Designing a minibinder against an intermediate filament rod domain

An exposed helix offers a binder no deep pocket. Its nonpolar side chains form a narrow stripe bordered by charged and polar groups, so a partner has to cover the stripe while accommodating its edges. The target here, an intermediate filament (IF) rod domain-containing protein from Amniota, presents such a site.

Target sequence: MNKTELQARLESLTEEIDFLRALYEAELSQMQSQISDTSVILTMDNNRSLDMDSIIAEVKAQYEDIANRSRAEAESWYQSRLQATAGRHGDDLRNTKQEISELNRHVQRLRSEVDSVKKQDARAKLEELETALQ

Starting binder, 69 residues in two helices: DLERLERLLAEIDRHQREIARALRTADRALNGEGSPAELAEAPRVVRRNQRAIERIADEIERILRRLAQ

Structure prediction before any mutation:
């Protein structure tokens, strides 16, 4: 494994780690905000134990909305990183495909020449056998 | 001889299949179905196999020239 191959793998792992860290930090920050808001609500409503089920449902809905937005943002960030990587390597890949097309044409010419030689050899061997049988 | 030419062509076929696999992996990565590392790796794999095919093609040409004598 050469240095360039190792470096590409390290870059990919580093990007994945940075992506996961950003996702984790965003989720933590939003959880901390919701915990603080929940604490204030519970403290303020001590003398009015009215609709705890409604309060719980609203907090759950807020958490689900925050989680969904964080996931969408992380997915968008990841797709952006993929497109940037594709831009760096796409021209190289296109040029490589053109070179492979030319190489494949060359191989086909050689394959045709080998087939021609094989046919000439088979013909010569049949002529030798015919002569020997006479 | 003819047996060596056939073995060399079979080696080329093997390298061509590896190139095709690497290109399919790169195309999937470009469509978002792979990783950036796979996209970055594919040109290196293709060039390695391309050089192997070029060496084998040169050997086939040398054999064919000798047989034409």
């Amino acid at each position: 494994m050469n240095k360039t191959e190792l470096q590409a793998r390290l870059e990919s792992l580093t990007e994945e780690i940075d992506f996961l860290r950003a996702l984790y930090e965003a989720e933590l920050s939003q959880m901390q905000s919701q915990i603080s808001d929940t604490s204030v609500i519970l403290t303020m409503d001590n003398n009015r134990s009215l609709d705890m089920d409604s309060i719980i449902a609203e907090v759950k809905a807020q958490y689900e909305d925050i989680a969904n937005r964080s996931r969408a943002e992380a997915e968008s960030w990841y797709q952006s990183r993929l497109q940037a990587t594709a831009g760096r390597h796409g021209d190289d890949l296109r040029n490589t495909k053109q070179e492979i097309s030319e190489l494949n044409r060359h191989v086909q010419r050689l394959r045709s020449e080998v087939d021609s030689v094989k046919k000439q050899d088979a013909r010569a061997k049949l002529e030798e056998l015919e002569t020997a049988l006479q | 001889d003819l047996e060596r030419l056939e073995r060399l062509l079979a080696e080329i076929d093997r390298h061509q299949r590896e190139i095709a696999r690497a290109l399919r992996t790169a195309d999937r990565a470009l469509n978002g179905e792979g990783s950036p590392a796979e996209l970055a790796e594919a040109p290196r794999v293709v060039r390695r196999n391309q050089r192997a095919i070029e060496r084998i093609a040169d050997e086939i040409e040398r054999i064919l020239r000798r047989l034409a004598q």

Every structure and outcome below is computed, and none is measured. Each mutant is made from the current lead, the best design so far, and compared with it. Mutations always refer to the binder.

The first mutant is L23F/P36N. In the starting design, L23 in the first helix rests against target K97, and P36 in the second against target L82. Engagement with the target likely remains steady, and the lead is kept. F23 spreads across target L93, T96, K97 and I100, whereas N36 only grazes target T85 and H89. A gain may offset a loss, but the pair cannot establish this.

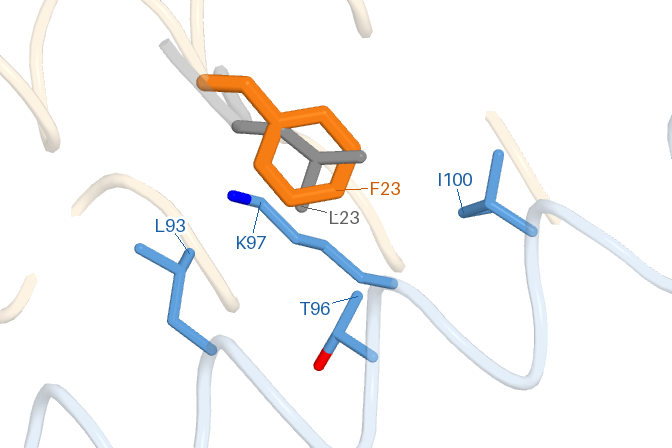
L23F beside target L93, T96, K97 and I100, with the old side chain gray, the new one orange and target residues blue. Dashes in these pictures mark polar contacts in a single prediction; only those that persist from model to model count as bonds in the text.

E41W/E61G replaces two glutamates. E41 lies near the like charge of target E5, while E61 hydrogen-bonds to target H106 and touches L110. Once the pair is introduced, the predicted interaction persists essentially unaltered, and neither mutation is retained. W41 brushes target S12 and E16, and G61 makes no lasting contact, suggesting that the E61 hydrogen bond is dispensable.

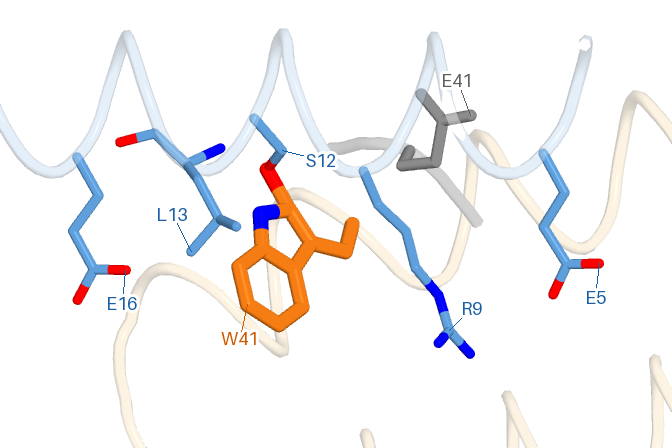
E41W with target E5, R9, S12 and E16.

In L2T/L67I, the original L2 lies against target K118 and D121, and L67 just reaches target V117. The mutations seem to leave predicted affinity intact and are set aside. The smaller T2 keeps only target K118, while I67 settles against V117, an apparently even exchange at this end of the site.

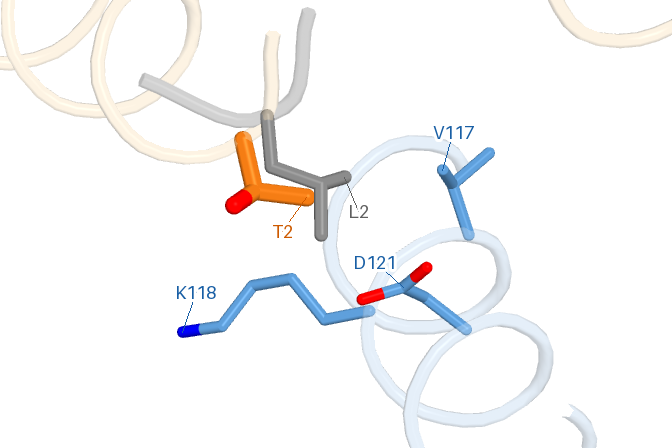
L2T with target V117, K118 and D121.

Q16V/P36L alters Q16, which hydrogen-bonds to target N104, and the proline beside target L82. Relative to the current lead, it makes the predicted interaction far weaker and is discarded. The binder can no longer be placed reliably. Valine is short and cannot form the glutamine's hydrogen bond, a plausible cause, although the effect of L36 is not separated from it.

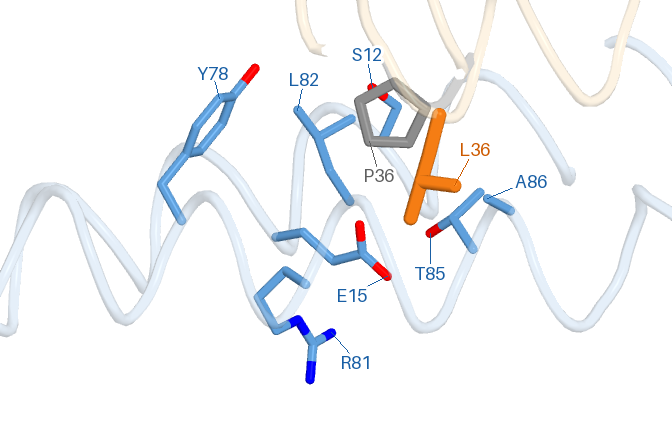
P36L, overlaid on the earlier pose, with target Y78, L82, T85 and A86.

A26I/D27G changes neighbours: A26 touches target L93, and D27 forms a salt bridge with target K97. This mutant is modelled as a compromised binder and is dropped. I26 still meets target L93, but the salt bridge disappears and the binder shifts. The lost charge, glycine's low helix propensity or isoleucine's bulk could each contribute.

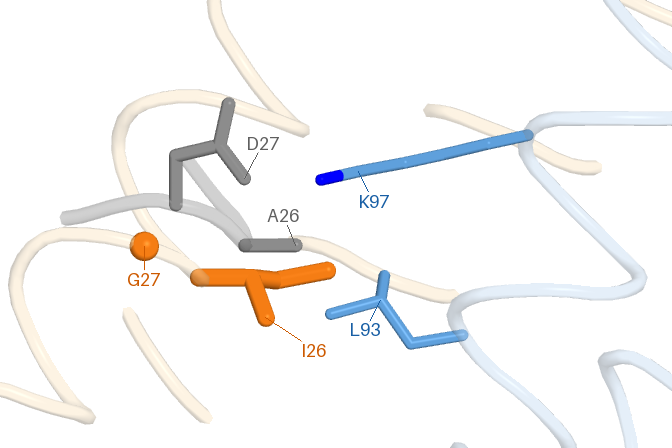
A26I/D27G with target L93 and K97.

I12F/Q50Y puts aromatic rings where I12 contacts target V107 and Q50 contacts target I100 and L103. Engagement likely fades sharply, so the lead stands. No dependable arrangement emerges from which to read new contacts. Both positions face the middle of the nonpolar stripe, where one or both rings may be too large to fit.

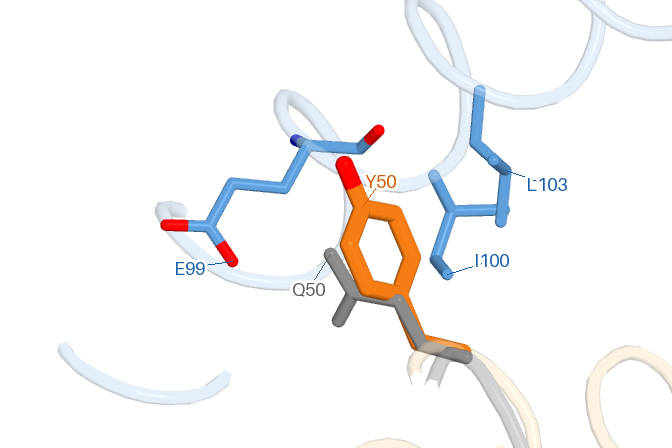
Q50Y, overlaid on the earlier pose, with target E99, I100 and L103.

I53Y/L64F moves along the second helix, where I53 meets target L103 and L64 meets target E113 and V114. With these mutations, the predicted interaction weakens greatly, and they are rejected. The modelled complex is again too uncertain to interpret. Rings in place of aliphatic side chains may hold the helices apart, though neither mutation can be blamed individually.

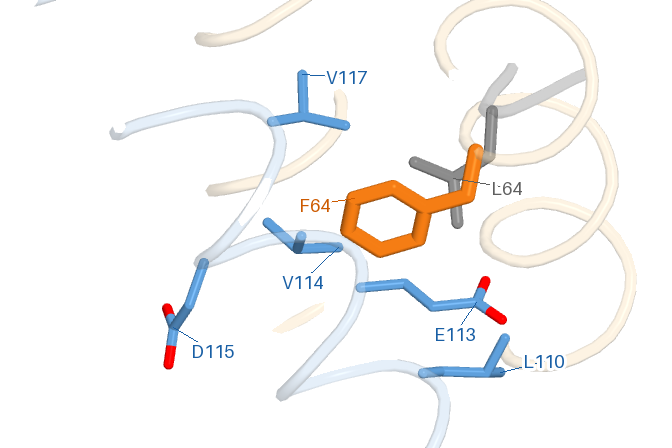
L64F, overlaid on the earlier pose, with target L110, E113, V114 and V117.

D1S/L23F combines a change at D1, which has no stable target contact, with another at L23, beside target K97. The pair seems to enhance predicted affinity and becomes the current lead. S1 stays free, while F23 covers target T96, K97 and I100. Binder P43 now meets target L93, and binder Q50 trades contact with target L103 for a hydrogen bond to E99. The ring plausibly buries more nonpolar surface, but L23F brings no gain alongside P36N, so the accompanying mutation appears to matter.

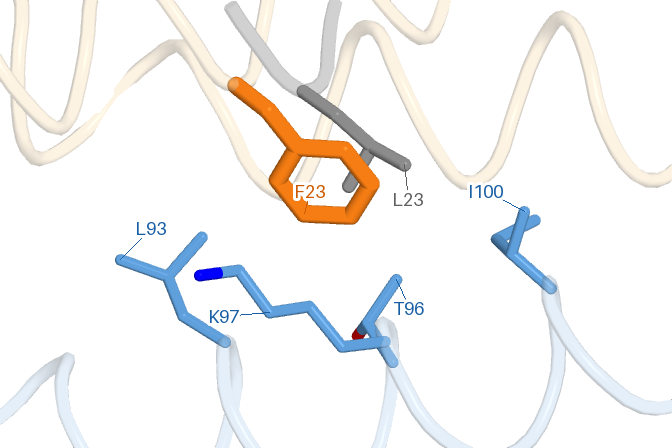
L23F with target L93, T96, K97 and I100.

On this new background, E6Q/E61K changes E6, salt-bridged to target K118, and E61, which contacts target H106 and L110. Relative to the current lead, the computed interaction is neither stronger nor weaker, and the pair is not adopted. Q6 only skims target K118, while K61 preserves the hydrogen bond to H106 and lies against both H106 and L110. Neither negative charge appears essential.

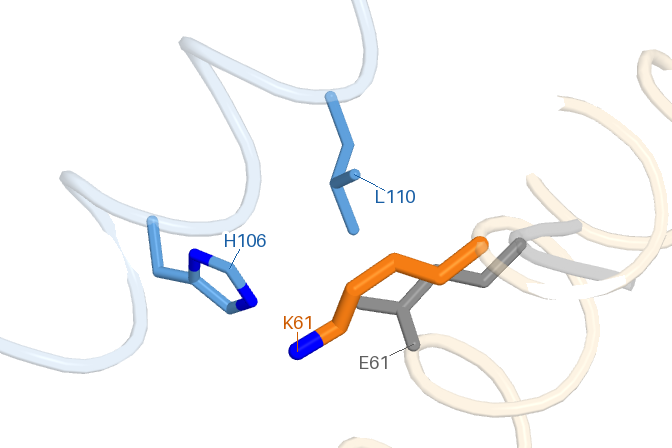
E61K with target H106 and L110.

L2I/L39F exchanges two leucines, L2 against target V117, K118 and D121, and L39 against target T85 and A86. The mutant is predicted to bind about as well as the lead, which stays. I2 keeps the same partners, and F39 contacts target A86 and H89. The ring seems to relocate contact without adding much.

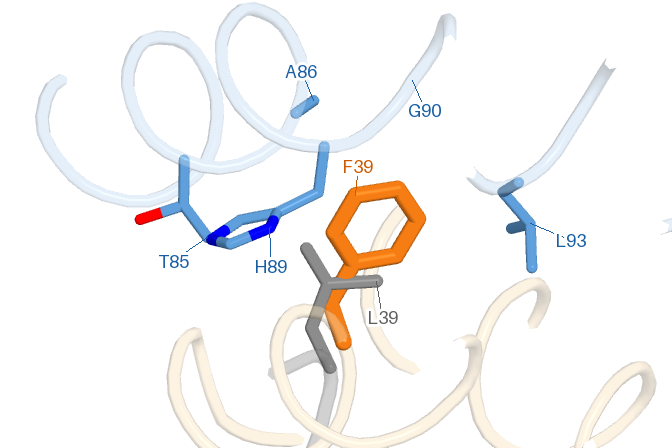
L39F with target T85, A86 and H89.

L2I/A42G repeats the change beside target V117, K118 and D121, and removes a methyl group that lightly touches target L93. Engagement likely holds steady, leaving the lead in place. I2 again substitutes for leucine, and G42 loses contact. Binder A26 gains target L93 while binder R48 loses a salt bridge to target E5, among small adjustments that may cancel.

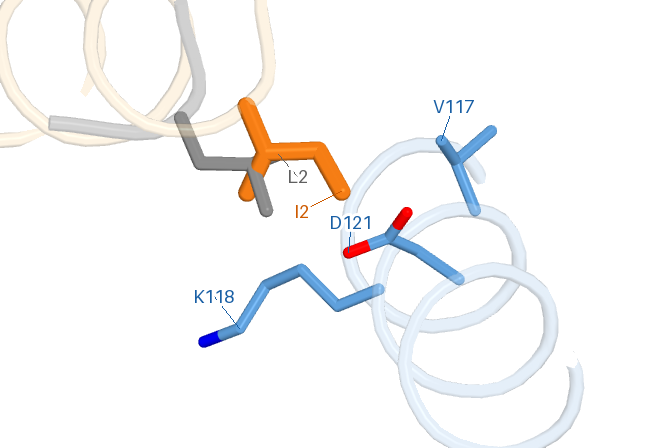
L2I with target V117, K118 and D121.

F23L/L39Q restores leucine where F23 covers target T96, K97 and I100, and puts an amide where L39 meets target T85 and A86. Once both are introduced, the modelled interaction stays much the same, and the lead retains F23 and L39. L23 reaches only target K97 and Q39 disengages, but the binder shifts, bringing its L30 onto target H89 and L93. This repacking may compensate, so phenylalanine is not indispensable.

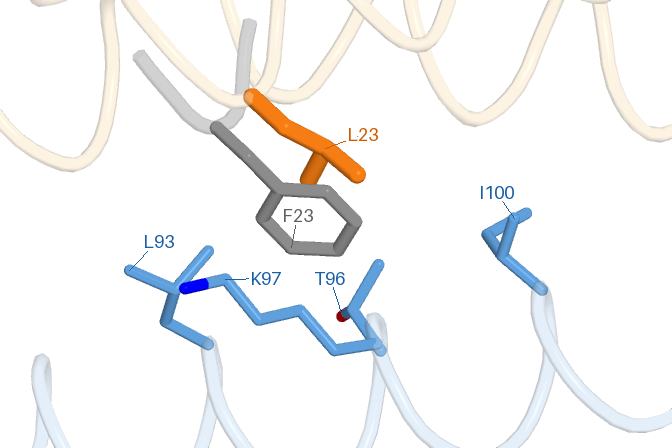
F23L with target L93, T96, K97 and I100.

R21E/Q50A reverses a charge with no regular target partner and shortens Q50, which hydrogen-bonds to target E99 and touches I100. Predicted affinity seems unaffected, and the mutant is not carried forward. E21 remains off the interface, and A50 scarcely reaches target I100 and L103. Position 50 apparently tolerates a smaller side chain, consistent with crowding as an explanation for I12F/Q50Y.

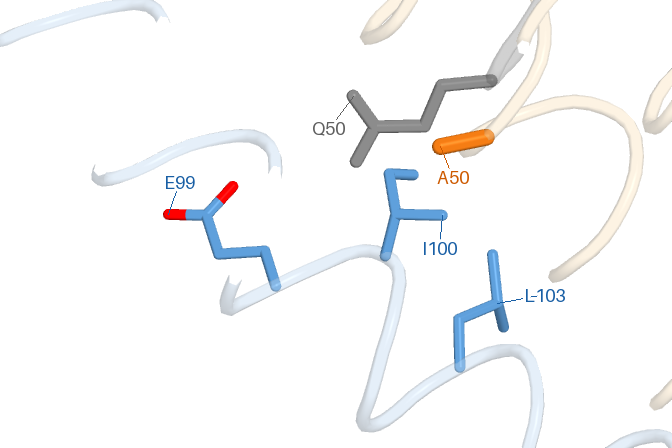
Q50A with target E99, I100 and L103.

In P36M/E41Q, the outgoing proline contacts target Y78, L82 and T85, and the glutamate brushes target R9. Compared with the lead, the expected interaction is no stronger or weaker, so nothing is kept. M36 lies on target L82, T85 and A86, while Q41 has no steady partner. Tolerance of both methionine and asparagine at position 36 points toward Q16V as the likelier liability in Q16V/P36L.

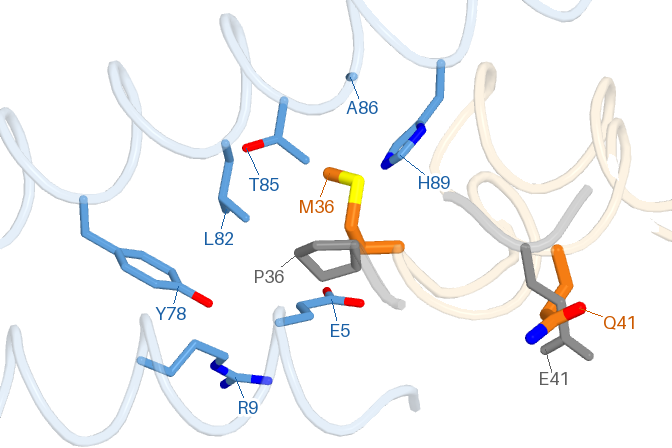
P36M/E41Q with target R9, Y78, L82, T85 and A86.

D13E/A57S lengthens the acid paired with target R111 and adds a hydroxyl where A57 grazes target H106 and L110. The mutant is modelled as an equivalent binder, and the lead is unchanged. E13 maintains the salt bridge and also rests along target R111, while S57 remains a marginal contact. The chemistry is largely conserved, which probably explains the result.

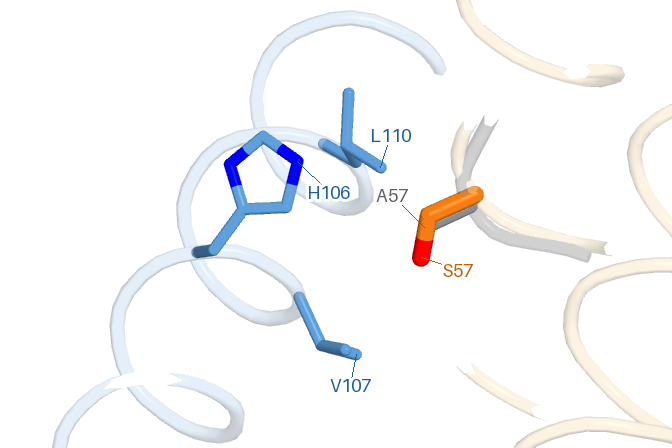
A57S with target H106, V107 and L110.

A37D/P43A changes A37, in glancing contact with target S12, and P43, against target L93. Engagement likely remains level, and the pair is left behind. D37 makes no persistent contact, and A43 still meets target L93. Alanine generally suits a helix better than proline does, but here it reaches no additional target residue.

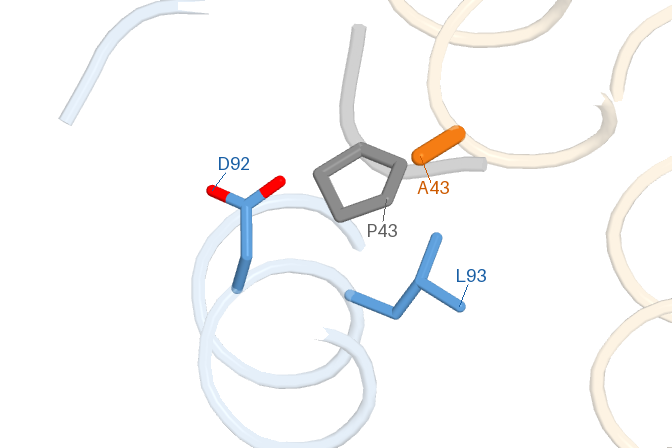
P43A with target D92 and L93.

A22G/P43M alters A22, which has no settled target contact, and the same proline on target L93. Once these mutations are introduced, the predicted interaction strengthens, and the mutant becomes the lead. G22 stays off the interface, whereas M43 extends over target D92, L93 and T96. Since alanine at position 43 accompanies no gain, methionine's flexible reach is a likelier explanation than proline removal alone, although a contribution from G22 cannot be excluded.

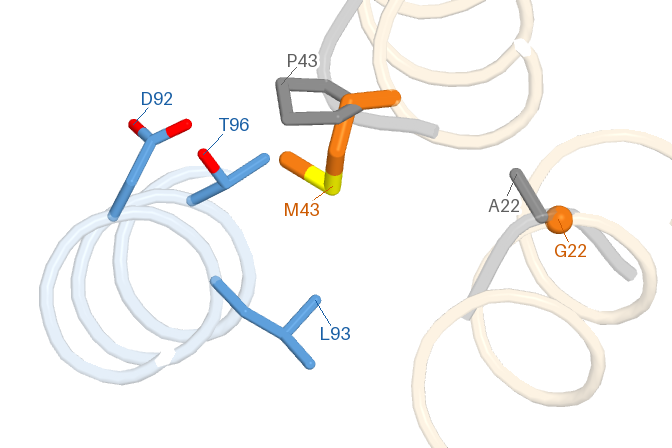
A22G/P43M with target D92, L93 and T96, the old binder overlaid on the new pose.

The best design overall carries D1S/A22G/L23F/P43M. It is predicted to bind far better than the starting design, and its interface is modelled with confidence.

Final sequence: SLERLERLLAEIDRHQREIARGFRTADRALNGEGSPAELAEAMRVVRRNQRAIERIADEIERILRRLAQ

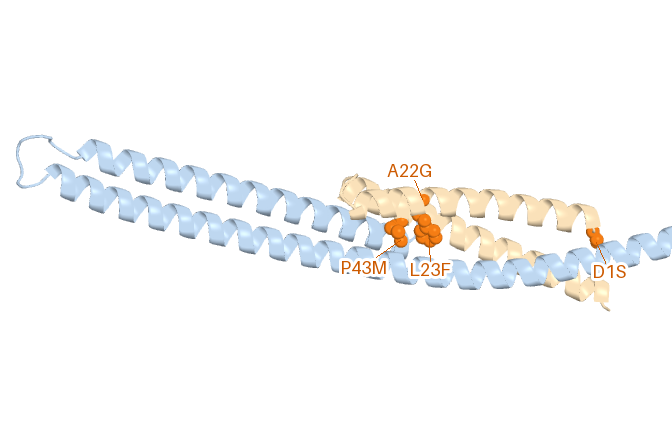
The final complex, with the target pale blue, the binder pale orange and side chains that differ from the start as orange spheres.

The predictions favor a binder that lines the target's nonpolar stripe with aliphatic side chains. Binder L5, L9, I12 and I19 on one helix, and I53, I60 and L64 on the other, cover target I100, L103, V107, L110 and V114. Around target L93 and T96 there appears to be room for larger nonpolar groups, such as binder F23 and M43, though neither is tested alone. Along the polar border, the favored design pairs its Q16 with target N104, an acid at position 13 with target R111, and its D27 with target K97.

Binder positions 2, 6, 36, 39, 41 and 61 accept various replacements with little predicted change. The combinations to avoid are those that put aromatic rings at positions 12 and 50 or 53 and 64, or that give up the polar contacts of Q16 or D27, bearing in mind that each warning rests on a double mutant.